# Binder notes: baseplate assembly protein, Campylobacterales

The target is a baseplate assembly protein from Campylobacterales, possibly one domain of it. The binder is an 82-residue helical minibinder. Structures and outcomes alike come from a structure prediction model, and real binding may differ.

Target sequence: MKTYQASLEESLKRILETPLGSRVMLPEFGSKLYLLIDRKLDESFKLDFYRYVAEAVEKWEKRIKIERVVLEEVLDSKISYTLYFTNNSSFNGVLNV

Starting binder sequence: MSEIEKLLEEMREVFESRSSGYEKHYEKMIDFLESLSTKEFSDEMFSELVIMSVYIFPPGNEELYEQSEDSIKEELEKEEEQ

Predicted starting complex, target first:
């Protein structure tokens, strides 16, 4: 039997890595993070990154709430980031472009 | 402390004073947050502000808006009149 922790981590990966509109049966599922590919890394990028993550997680994963997001590294079409939740846990993610 | 907590409280008061949480405030909120992005916030403080704002006023209210259009319009009209 899988633990809740493993299920939560897989849920977050699926939500954040699935482009909106890419699931035929549920086109609203996923996130807009794919729109950040090839964007200039400026303050507008950061605003959109934070809000796209929050929009997706607030909508699809109700078991946790994000407190803040840290962009760790942007290198060679990879965006590494960490989500910190209000229950003091965290999630490390990577967005491949 | 303190500065981000003060900004979050001011922001919450602005949004709540409008007395409606489902009208087109999301785009106004995003515009307001964008205007703040040139302030000297740490990236972590700014992310906290943006994330809290989205959780308070999530997007995608079109379904609710269509279902309760008269009720939502009445609240919006009261807010604009005040």
């Amino acid at each position: 039997m899988k633990t809740y922790q493993a299920s939560l981590e897989e849920s977050l990966k699926r939500i954040l890595e699935t482009p909106l509109g890419s699931r035929v049966m549920l086109p609203e599922f996923g996130s807009k993070l794919y729109l950040l590919i090839d964007r200039k890394l400026d303050e507008s990028f950061k605003l959109d990154f934070y809000r796209y993550v929050a929009e997706a997680v607030e909508k699809w994963e109700k078991r946790i709430k994000i407190e803040r997001v840290v962009l760790e590294e942007v290198l060679d079409s990879k965006i590494s980031y960490t989500l910190y939740f209000t229950n003091n846990s965290s999630f490390n993610g990577v967005l491949n472009v | 402390m303190s500065e981000i907590e003060k900004l979050l409280e001011e922001m919450r008061e602005v949004f709540e004073s409008r007395s409606s949480g489902y009208e087109k405030h999301y785009e106004k909120m995003i515009d307001f947050l964008e205007s703040l992005s040139t302030k000297e916030f740490s990236d972590e403080m700014f992310s906290e502000l943006v994330i809290m704002s989205v959780y308070i006023f999530p997007p995608g209210n079109e379904e609710l808006y269509e279902q309760s259009e008269d009720s939502i319009k009445e609240e919006l009209e009261k807010e604009e009149e005040q």

## The site

The target offers one long helix, from Glu43 to Glu58, beside a strand holding Glu67, Arg68 and Val69. Loop residues Arg39, Lys65, Ile66 and Thr86 border them. Charges of both signs are interleaved here: Glu43, Asp48, Glu55, Glu58 and Glu67 against Lys46, Arg51, Lys65 and Arg68. Leu47, Tyr50, Ala54 and Ile66 supply the greasier surface between them.

In the starting design, binder helix 3 does most of the work. Phe46 and Val50 pack on target Leu47 and Tyr50, Ile51 and Val54 reach Ala54, and Tyr55 hydrogen-bonds to the backbone of Ile66. Helix 2 adds Tyr26, Ile30 and Glu34. Each mutant below is compared with the parent, the best design so far.

## 1. S37P + E48R + P58S + Q67R

Glu48, on helix 3, sits near target Glu67, a like charge. Pro58, in the loop after that helix, packs on target Glu58. Ser37 only grazes target Glu43, and Gln67 touches nothing steadily.

Relative to the parent, predicted binding improves by a large margin, and this mutant becomes the new parent. Arg48 now packs on target Arg68, and Ser58 adds a hydrogen bond to Glu58. The whole pose shifts, bringing helix 1 in: Glu3 reaches target Glu43 and Glu10 reaches Leu47. Relief of the repulsion at Glu67 may contribute, but the four swaps can't be separated.

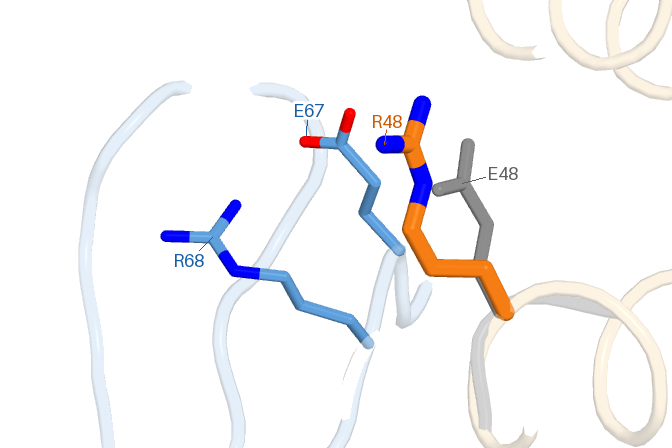
Close-up of E48R, with the old side chain gray, the new one orange, and target residues Glu67 and Arg68 blue. Dashes in these pictures mark polar contacts in a single prediction; only those that persist from model to model count as bonds in the text.

## 2. L7W + N61R

Leu7, on helix 1, lightly touches target Leu47. Asn61, in the loop before helix 4, hydrogen-bonds to target Glu58 and Lys65.

Applied to the parent, this pair is predicted to disfavor binding, so the parent stays. Trp7 packs more fully on Leu47, and Arg61 forms a salt bridge with Glu58. But Arg61 also sits near Lys62 and Lys65, and that crowding of positive charge may offset the gain. Glu10 loses its packing on Leu47.

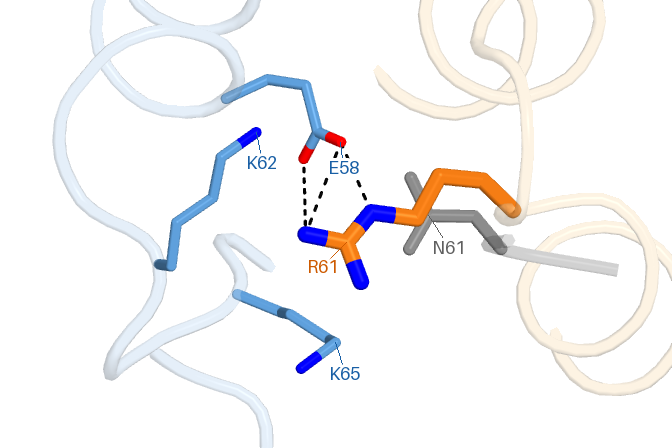
Close-up of N61R, with target residues Glu58, Lys62 and Lys65.

## 3. F46W + V54M

Both residues are on helix 3. Phe46 packs on target Leu47 and Tyr50, and Val54 on Ala54 and Glu55.

The mutant's complex is predicted to bind far less tightly than the parent's, which is kept. Trp46 holds the same two neighbors, while Met54 trades Glu55 for Glu58. Helix 1 loses its contacts with Glu43 and Leu47, and Tyr26 and Ile30 of helix 2 return to Glu55 and Arg51. The larger side chains may not fit the parent's pose.

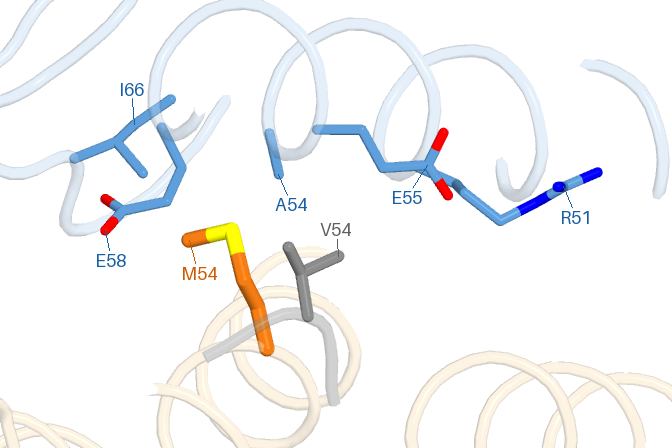
Close-up of V54M, with target residues Arg51, Ala54, Glu55, Glu58 and Ile66.

## 4. E10L + F46Y + V50F

Glu10, on helix 1, packs on target Leu47 and forms a salt bridge with Arg51, though it also lies near the like-charged Asp48. Phe46 packs on Leu47 and Tyr50. Val50, one helical turn on, touches those two and Arg51.

Relative to the parent, predicted binding deteriorates badly, and the parent stays. The model settles on no pose it can trust, so there are no new contacts to read. Nothing here shows which of the three swaps is responsible.

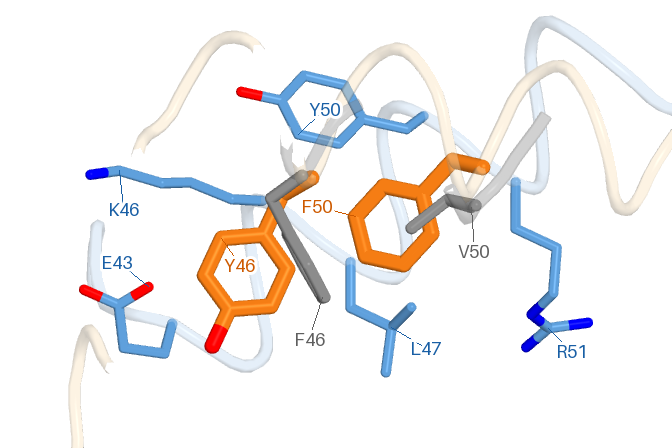
Close-up of V50F and F46Y, the mutant laid onto the earlier design's pose, with target residues Glu43, Lys46, Leu47, Tyr50 and Arg51.

## 5. E10R + I51V

Glu10 has the contacts just described. Ile51, at the center of helix 3, packs on target Ile66 and Arg68.

Applied to the parent, this pair is predicted to favor binding, and it becomes the new parent. Arg10 reverses the pairing: it forms a salt bridge with Asp48 and packs on Leu47 and Arg51, with Arg39 and Arg51 now the like charges nearby. Val51 packs on Ile66 and Glu67. Several helix 3 contacts, such as Ser47 on Val69, drop away, so the contacts don't clearly explain the gain.

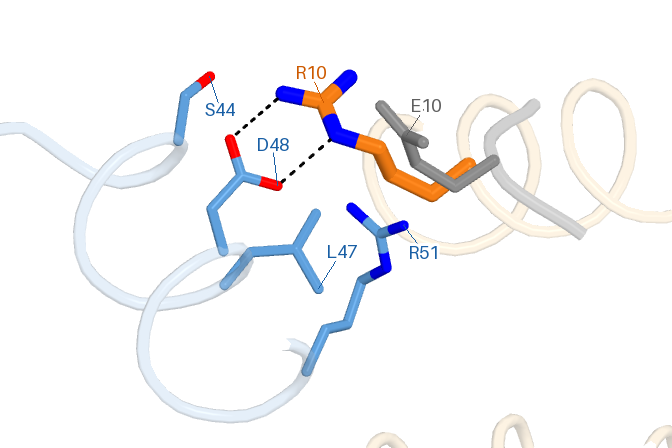
Close-up of E10R, with target residues Ser44, Leu47, Asp48 and Arg51.

## 6. L36F + V51T

Leu36, in the loop before helix 3, has no steady target contact. Val51 packs on target Ile66 and Glu67.

The mutant's complex is predicted to bind far less tightly than the parent's, which is kept. Phe36 still touches nothing, and Thr51 keeps both of Val51's neighbors. Contacts alone don't explain so large a drop; a polar hydroxyl facing Ile66 is one possible cost.

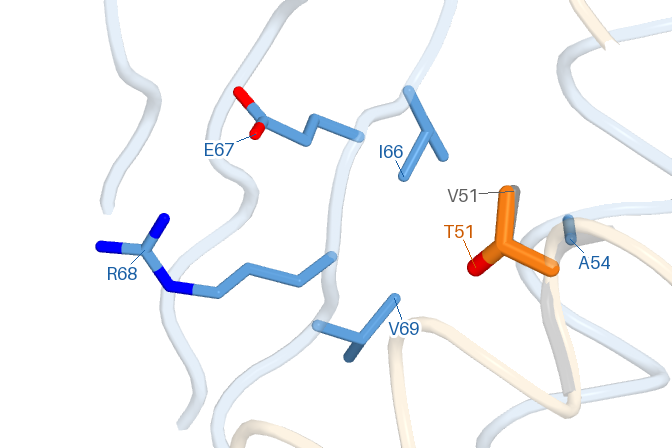
Close-up of V51T, with target residues Ala54, Ile66, Glu67, Arg68 and Val69.

## 7. E44D + S68M

Glu44, near the start of helix 3, packs on target Arg68 and forms a salt bridge with it. Ser68, on helix 4, has no steady contact.

Relative to the parent, predicted binding improves, and this mutant becomes the new parent. Asp44 keeps the salt bridge with Arg68 despite its shorter side chain. Met68 now packs on target Glu67; that added contact is the only visible gain, and may be what helps.

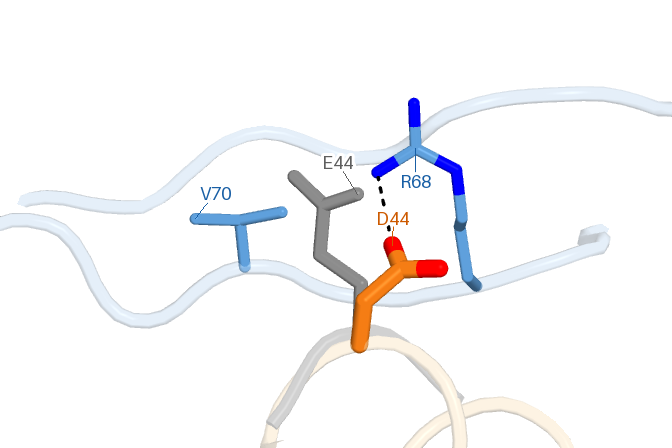
Close-up of E44D, with target residues Arg68 and Val70.

## 8. R10G + D44E + L64I

Arg10 pairs with target Asp48 and packs on Leu47 and Arg51. Asp44 holds Arg68. Leu64, on helix 4, packs on Lys65 and Thr86.

Applied to the parent, this set is predicted to disfavor binding, so the parent stays. Glu44 and Ile64 keep the contacts of the residues they replace. Gly10, with no side chain, only grazes Arg51, and the lost salt bridge with Asp48 is a likely cost. Tyr55 also loses its packing on Glu58.

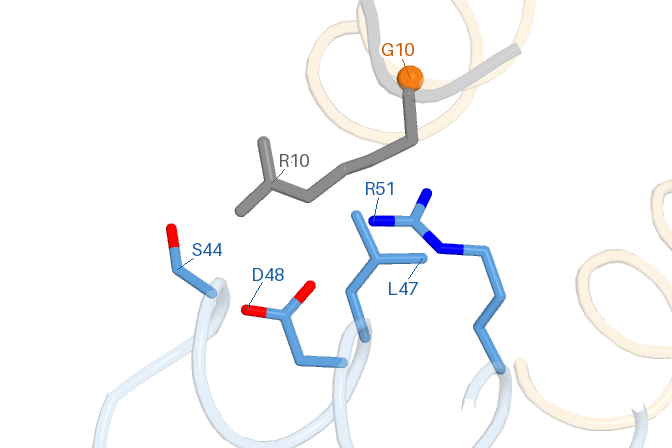
Close-up of R10G, with target residues Ser44, Leu47, Asp48 and Arg51.

## 9. E3R + R10Y + V54Q + Y55L

Glu3, on helix 1, packs on target Glu43 despite the like charge. Arg10 pairs with Asp48, and Val54 packs on Ala54 and Glu55. Tyr55, near the end of helix 3, packs on Glu58 and hydrogen-bonds to the backbone of Ile66.

The mutant's complex is predicted to bind less tightly than the parent's, which is kept. Arg3 gains a salt bridge with Glu43, Tyr10 a hydrogen bond to Glu55, and Gln54 holds its neighbors. Leu55 merely brushes Glu58; without a hydroxyl it can't replace the bond to Ile66, a plausible part of the loss.

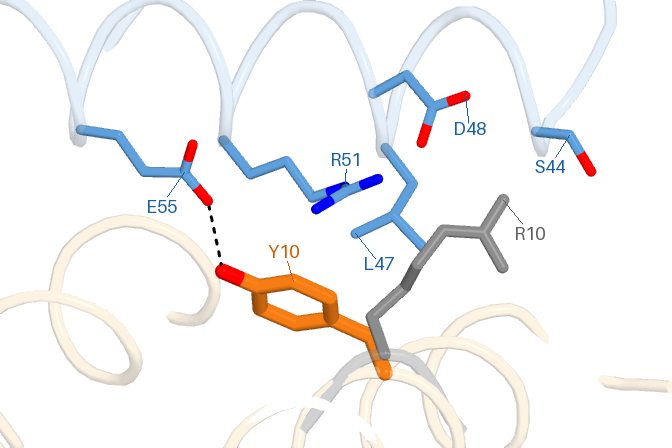
Close-up of R10Y, with target residues Ser44, Leu47, Asp48, Arg51 and Glu55.

## 10. K6R + R10N + D43G

These three carry salt bridges to the target helix: Lys6 to Glu43, Arg10 to Asp48, and the binder's Asp43 to Lys46.

Relative to the parent, predicted binding deteriorates badly, and the parent stays. None of the new residues has a steady target contact, not even Arg6, which keeps its charge. Helix 2 moves in instead, with Tyr26 on Glu55, Ile30 on Arg51 and Leu33 on Leu47. The loss of three salt bridges at once is a likely reason.

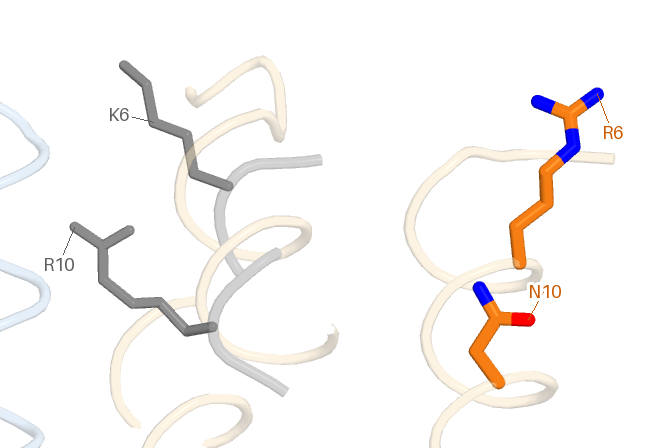
Close-up of R10N and K6R, the old binder laid onto the new pose, with no target residue close enough to be drawn.

## 11. M1P + R48Q + V50T + S71D

Arg48 packs on target Arg68, and Val50 on Leu47, Tyr50 and Arg51. Met1 grazes Glu43, and Ser71, on helix 4, touches nothing steadily.

Applied to the parent, this set is predicted to disfavor binding, so the parent stays. Gln48 and Thr50 keep their predecessors' contacts, while Pro1 has none. Asp71 lands near target Glu67, and the added like charge may hurt.

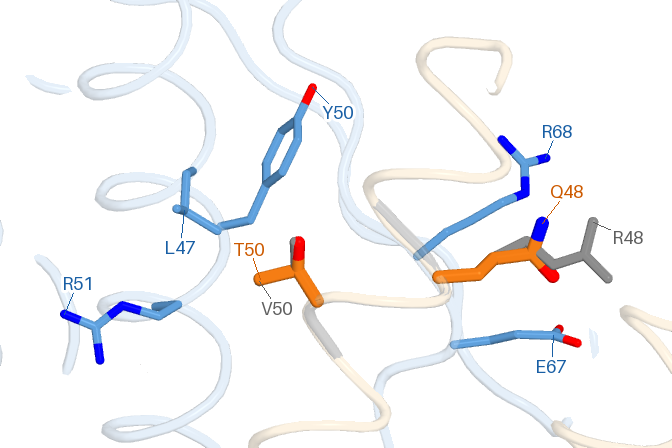
Close-up of V50T and R48Q, with target residues Leu47, Tyr50, Arg51, Glu67 and Arg68.

## 12. R10D + F46I + S47M + V54N

Arg10 pairs with target Asp48, Phe46 packs on Leu47 and Tyr50, and Val54 packs on Ala54 and Glu55. Ser47 packs on Tyr50 and Val69 and hydrogen-bonds to the backbone of Val69.

The mutant's complex is predicted to bind less tightly than the parent's, which is kept. Asp10 turns to Arg51 but sits near Asp48, Ile46 loses Tyr50, and Asn54 bonds to the backbone of Ala54. Met47 packs well, yet its side chain can't replace serine's hydrogen bond, which may count against it.

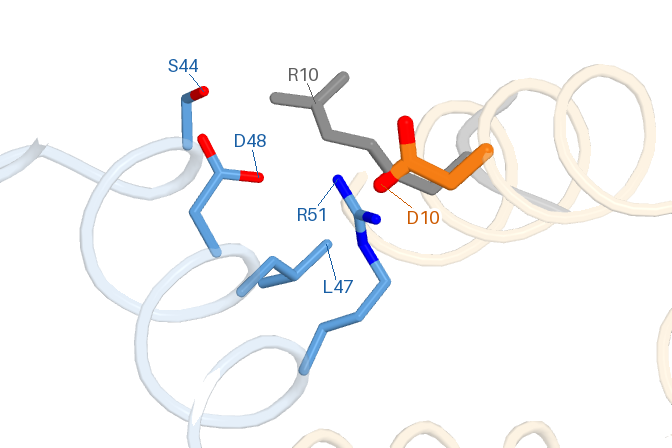
Close-up of R10D, with target residues Ser44, Leu47, Asp48 and Arg51.

## 13. M1Y + D44P + R48K + N61R

Asp44 forms a salt bridge with target Arg68, and Arg48 packs on that same residue. Asn61 hydrogen-bonds to Glu58 and Lys65, and Met1 grazes Glu43.

Relative to the parent, predicted binding deteriorates badly, and the parent stays. Lys48 gains a salt bridge with Glu67 and Arg61 one with Glu58, but Tyr1 finds nothing. Pro44 hardly reaches Arg68, and its lost charge is a likely cost. Helix 2 again moves in as Glu3 leaves Glu43.

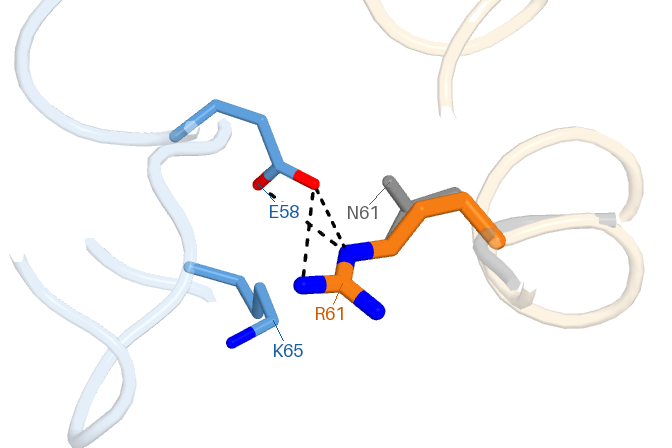
Close-up of N61R, with target residues Glu58 and Lys65.

## 14. E3G + K6I + V50T

Glu3 packs on the like-charged target Glu43, and Lys6 forms a salt bridge with it. Val50 packs on Leu47, Tyr50 and Arg51.

Applied to the parent, this set is predicted to favor binding, and it becomes the new parent. Ile6 packs on Glu43, Ser44 and Leu47, Gly3 barely makes contact, and Thr50 keeps Tyr50 and Arg51. An apolar side chain against Leu47 may outweigh the lost salt bridge, though the swaps can't be told apart.

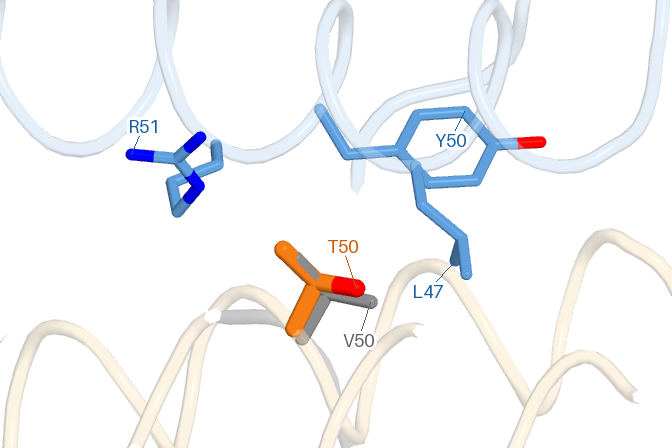
Close-up of V50T, with target residues Leu47, Tyr50 and Arg51.

## 15. S47A + V54A + Y55N + L64F

Ser47 hydrogen-bonds to the backbone of target Val69, and Val54 packs on Ala54 and Glu55. Tyr55 packs on Glu58 and Ile66 and bonds to the latter's backbone. Leu64 packs on Lys65 and Thr86.

The mutant's complex is predicted to bind far less tightly than the parent's, which is kept. No trustworthy pose emerges, so the new contacts are unknown. Trimming three helix 3 contact residues together may simply leave too little to hold.

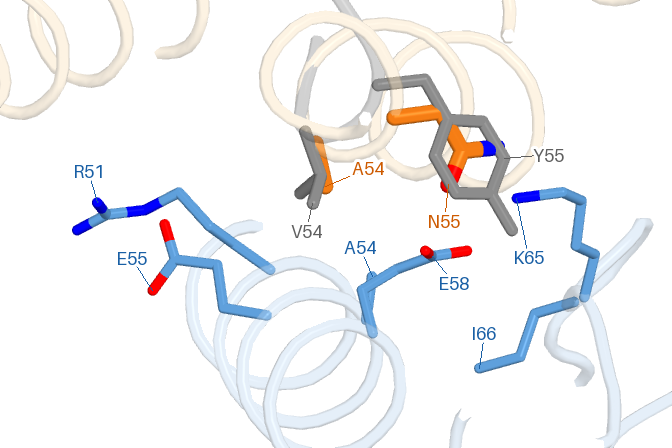
Close-up of V54A and Y55N, with target residues Arg51, Ala54, Glu55, Glu58, Lys65 and Ile66.

## 16. F46P + V51I + Y55F + S58T

Phe46 packs on target Leu47, Val51 on Ile66 and Glu67, and Tyr55 on Glu58 and Ile66, with its bond to the backbone of Ile66. Ser58 hydrogen-bonds to Glu58.

Relative to the parent, predicted binding deteriorates badly, and the parent stays. Ile51 adds packing on Arg68, but Phe55 and Thr58 keep only packing, without the hydrogen bonds. Pro46 makes weak contacts, and proline within a helix tends to disturb it, a likely contributor.

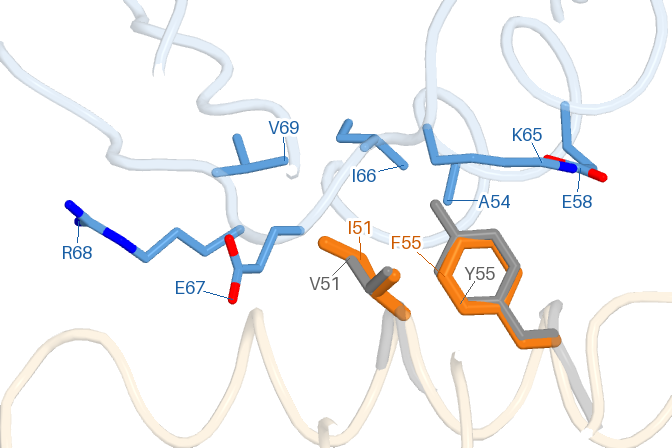
Close-up of V51I and Y55F, with target residues Ala54, Glu58, Lys65, Ile66, Glu67, Arg68 and Val69.

## 17. R10I + Y55K

Arg10 forms a salt bridge with target Asp48 and packs on Arg51. Tyr55 has the contacts listed in the previous entry.

Applied to the parent, this pair is predicted to disfavor binding strongly, so the parent stays. Ile10 packs on Leu47 and Arg51 but can't pair with Asp48, a likely loss. Lys55 keeps a hydrogen bond to the backbone of Ile66 but no longer packs on that residue.

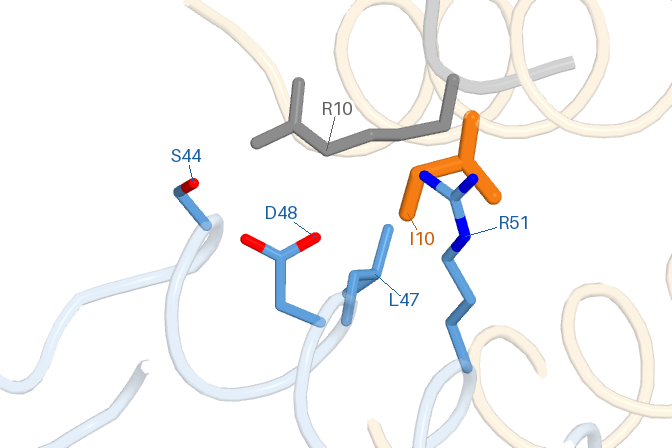
Close-up of R10I, with target residues Ser44, Leu47, Asp48 and Arg51.

## The best design

The best design is the mutant from entry 14, predicted to bind far better than the starting design.

Final binder sequence: MSGIEILLERMREVFESRSSGYEKHYEKMIDFLESLPTKEFSDDMFSRLTVMSVYIFSPGNEELYERMEDSIKEELEKEEEQ

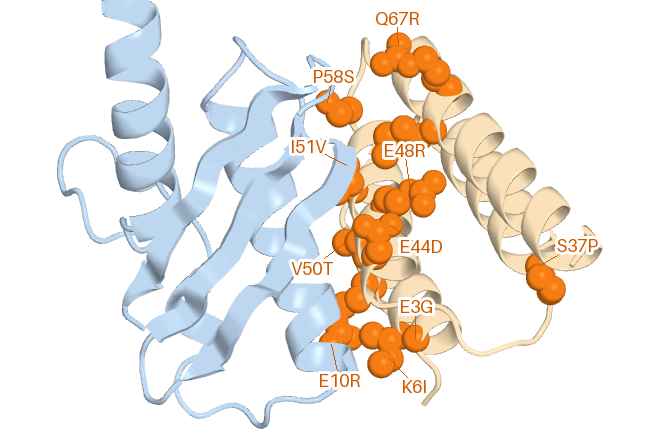
The whole final complex, target pale blue and binder pale orange, with the side chains that differ from the start as orange spheres.

## What this target wants from a binder

The predictions favor a binder that lays helices 1 and 3 along the target's Glu43–Glu58 helix. In three of the much weaker mutants, helix 2 contacts return as helix 1 contacts fade.

On helix 1, position 10 favors arginine, paired with Asp48: glycine, tyrosine, asparagine, aspartate and isoleucine all appear in weaker mutants, always alongside other swaps. Position 6 seems to suit an apolar residue against Leu47.

On helix 3, keep Phe46 on Leu47, a small valine at 51 by Ile66, and Val54 on Ala54. Every replacement tried for Phe46 or Val54 sits in a weaker mutant. Keep Ser47 and Tyr55 for their hydrogen bonds to the strand side, and an acid at 44 for Arg68. Threonine at 50 is tolerated in one set and present in a losing one, so its own effect is open.

Around Glu67, the predictions favor arginine at 48 and methionine at 68, and advise against extra negative charge. Asn61 looks better than arginine near Lys65. Avoid proline inside helix 3, and avoid larger aromatic swaps there. Since nearly all these swaps were tested in groups, each preference is a lead to test alone.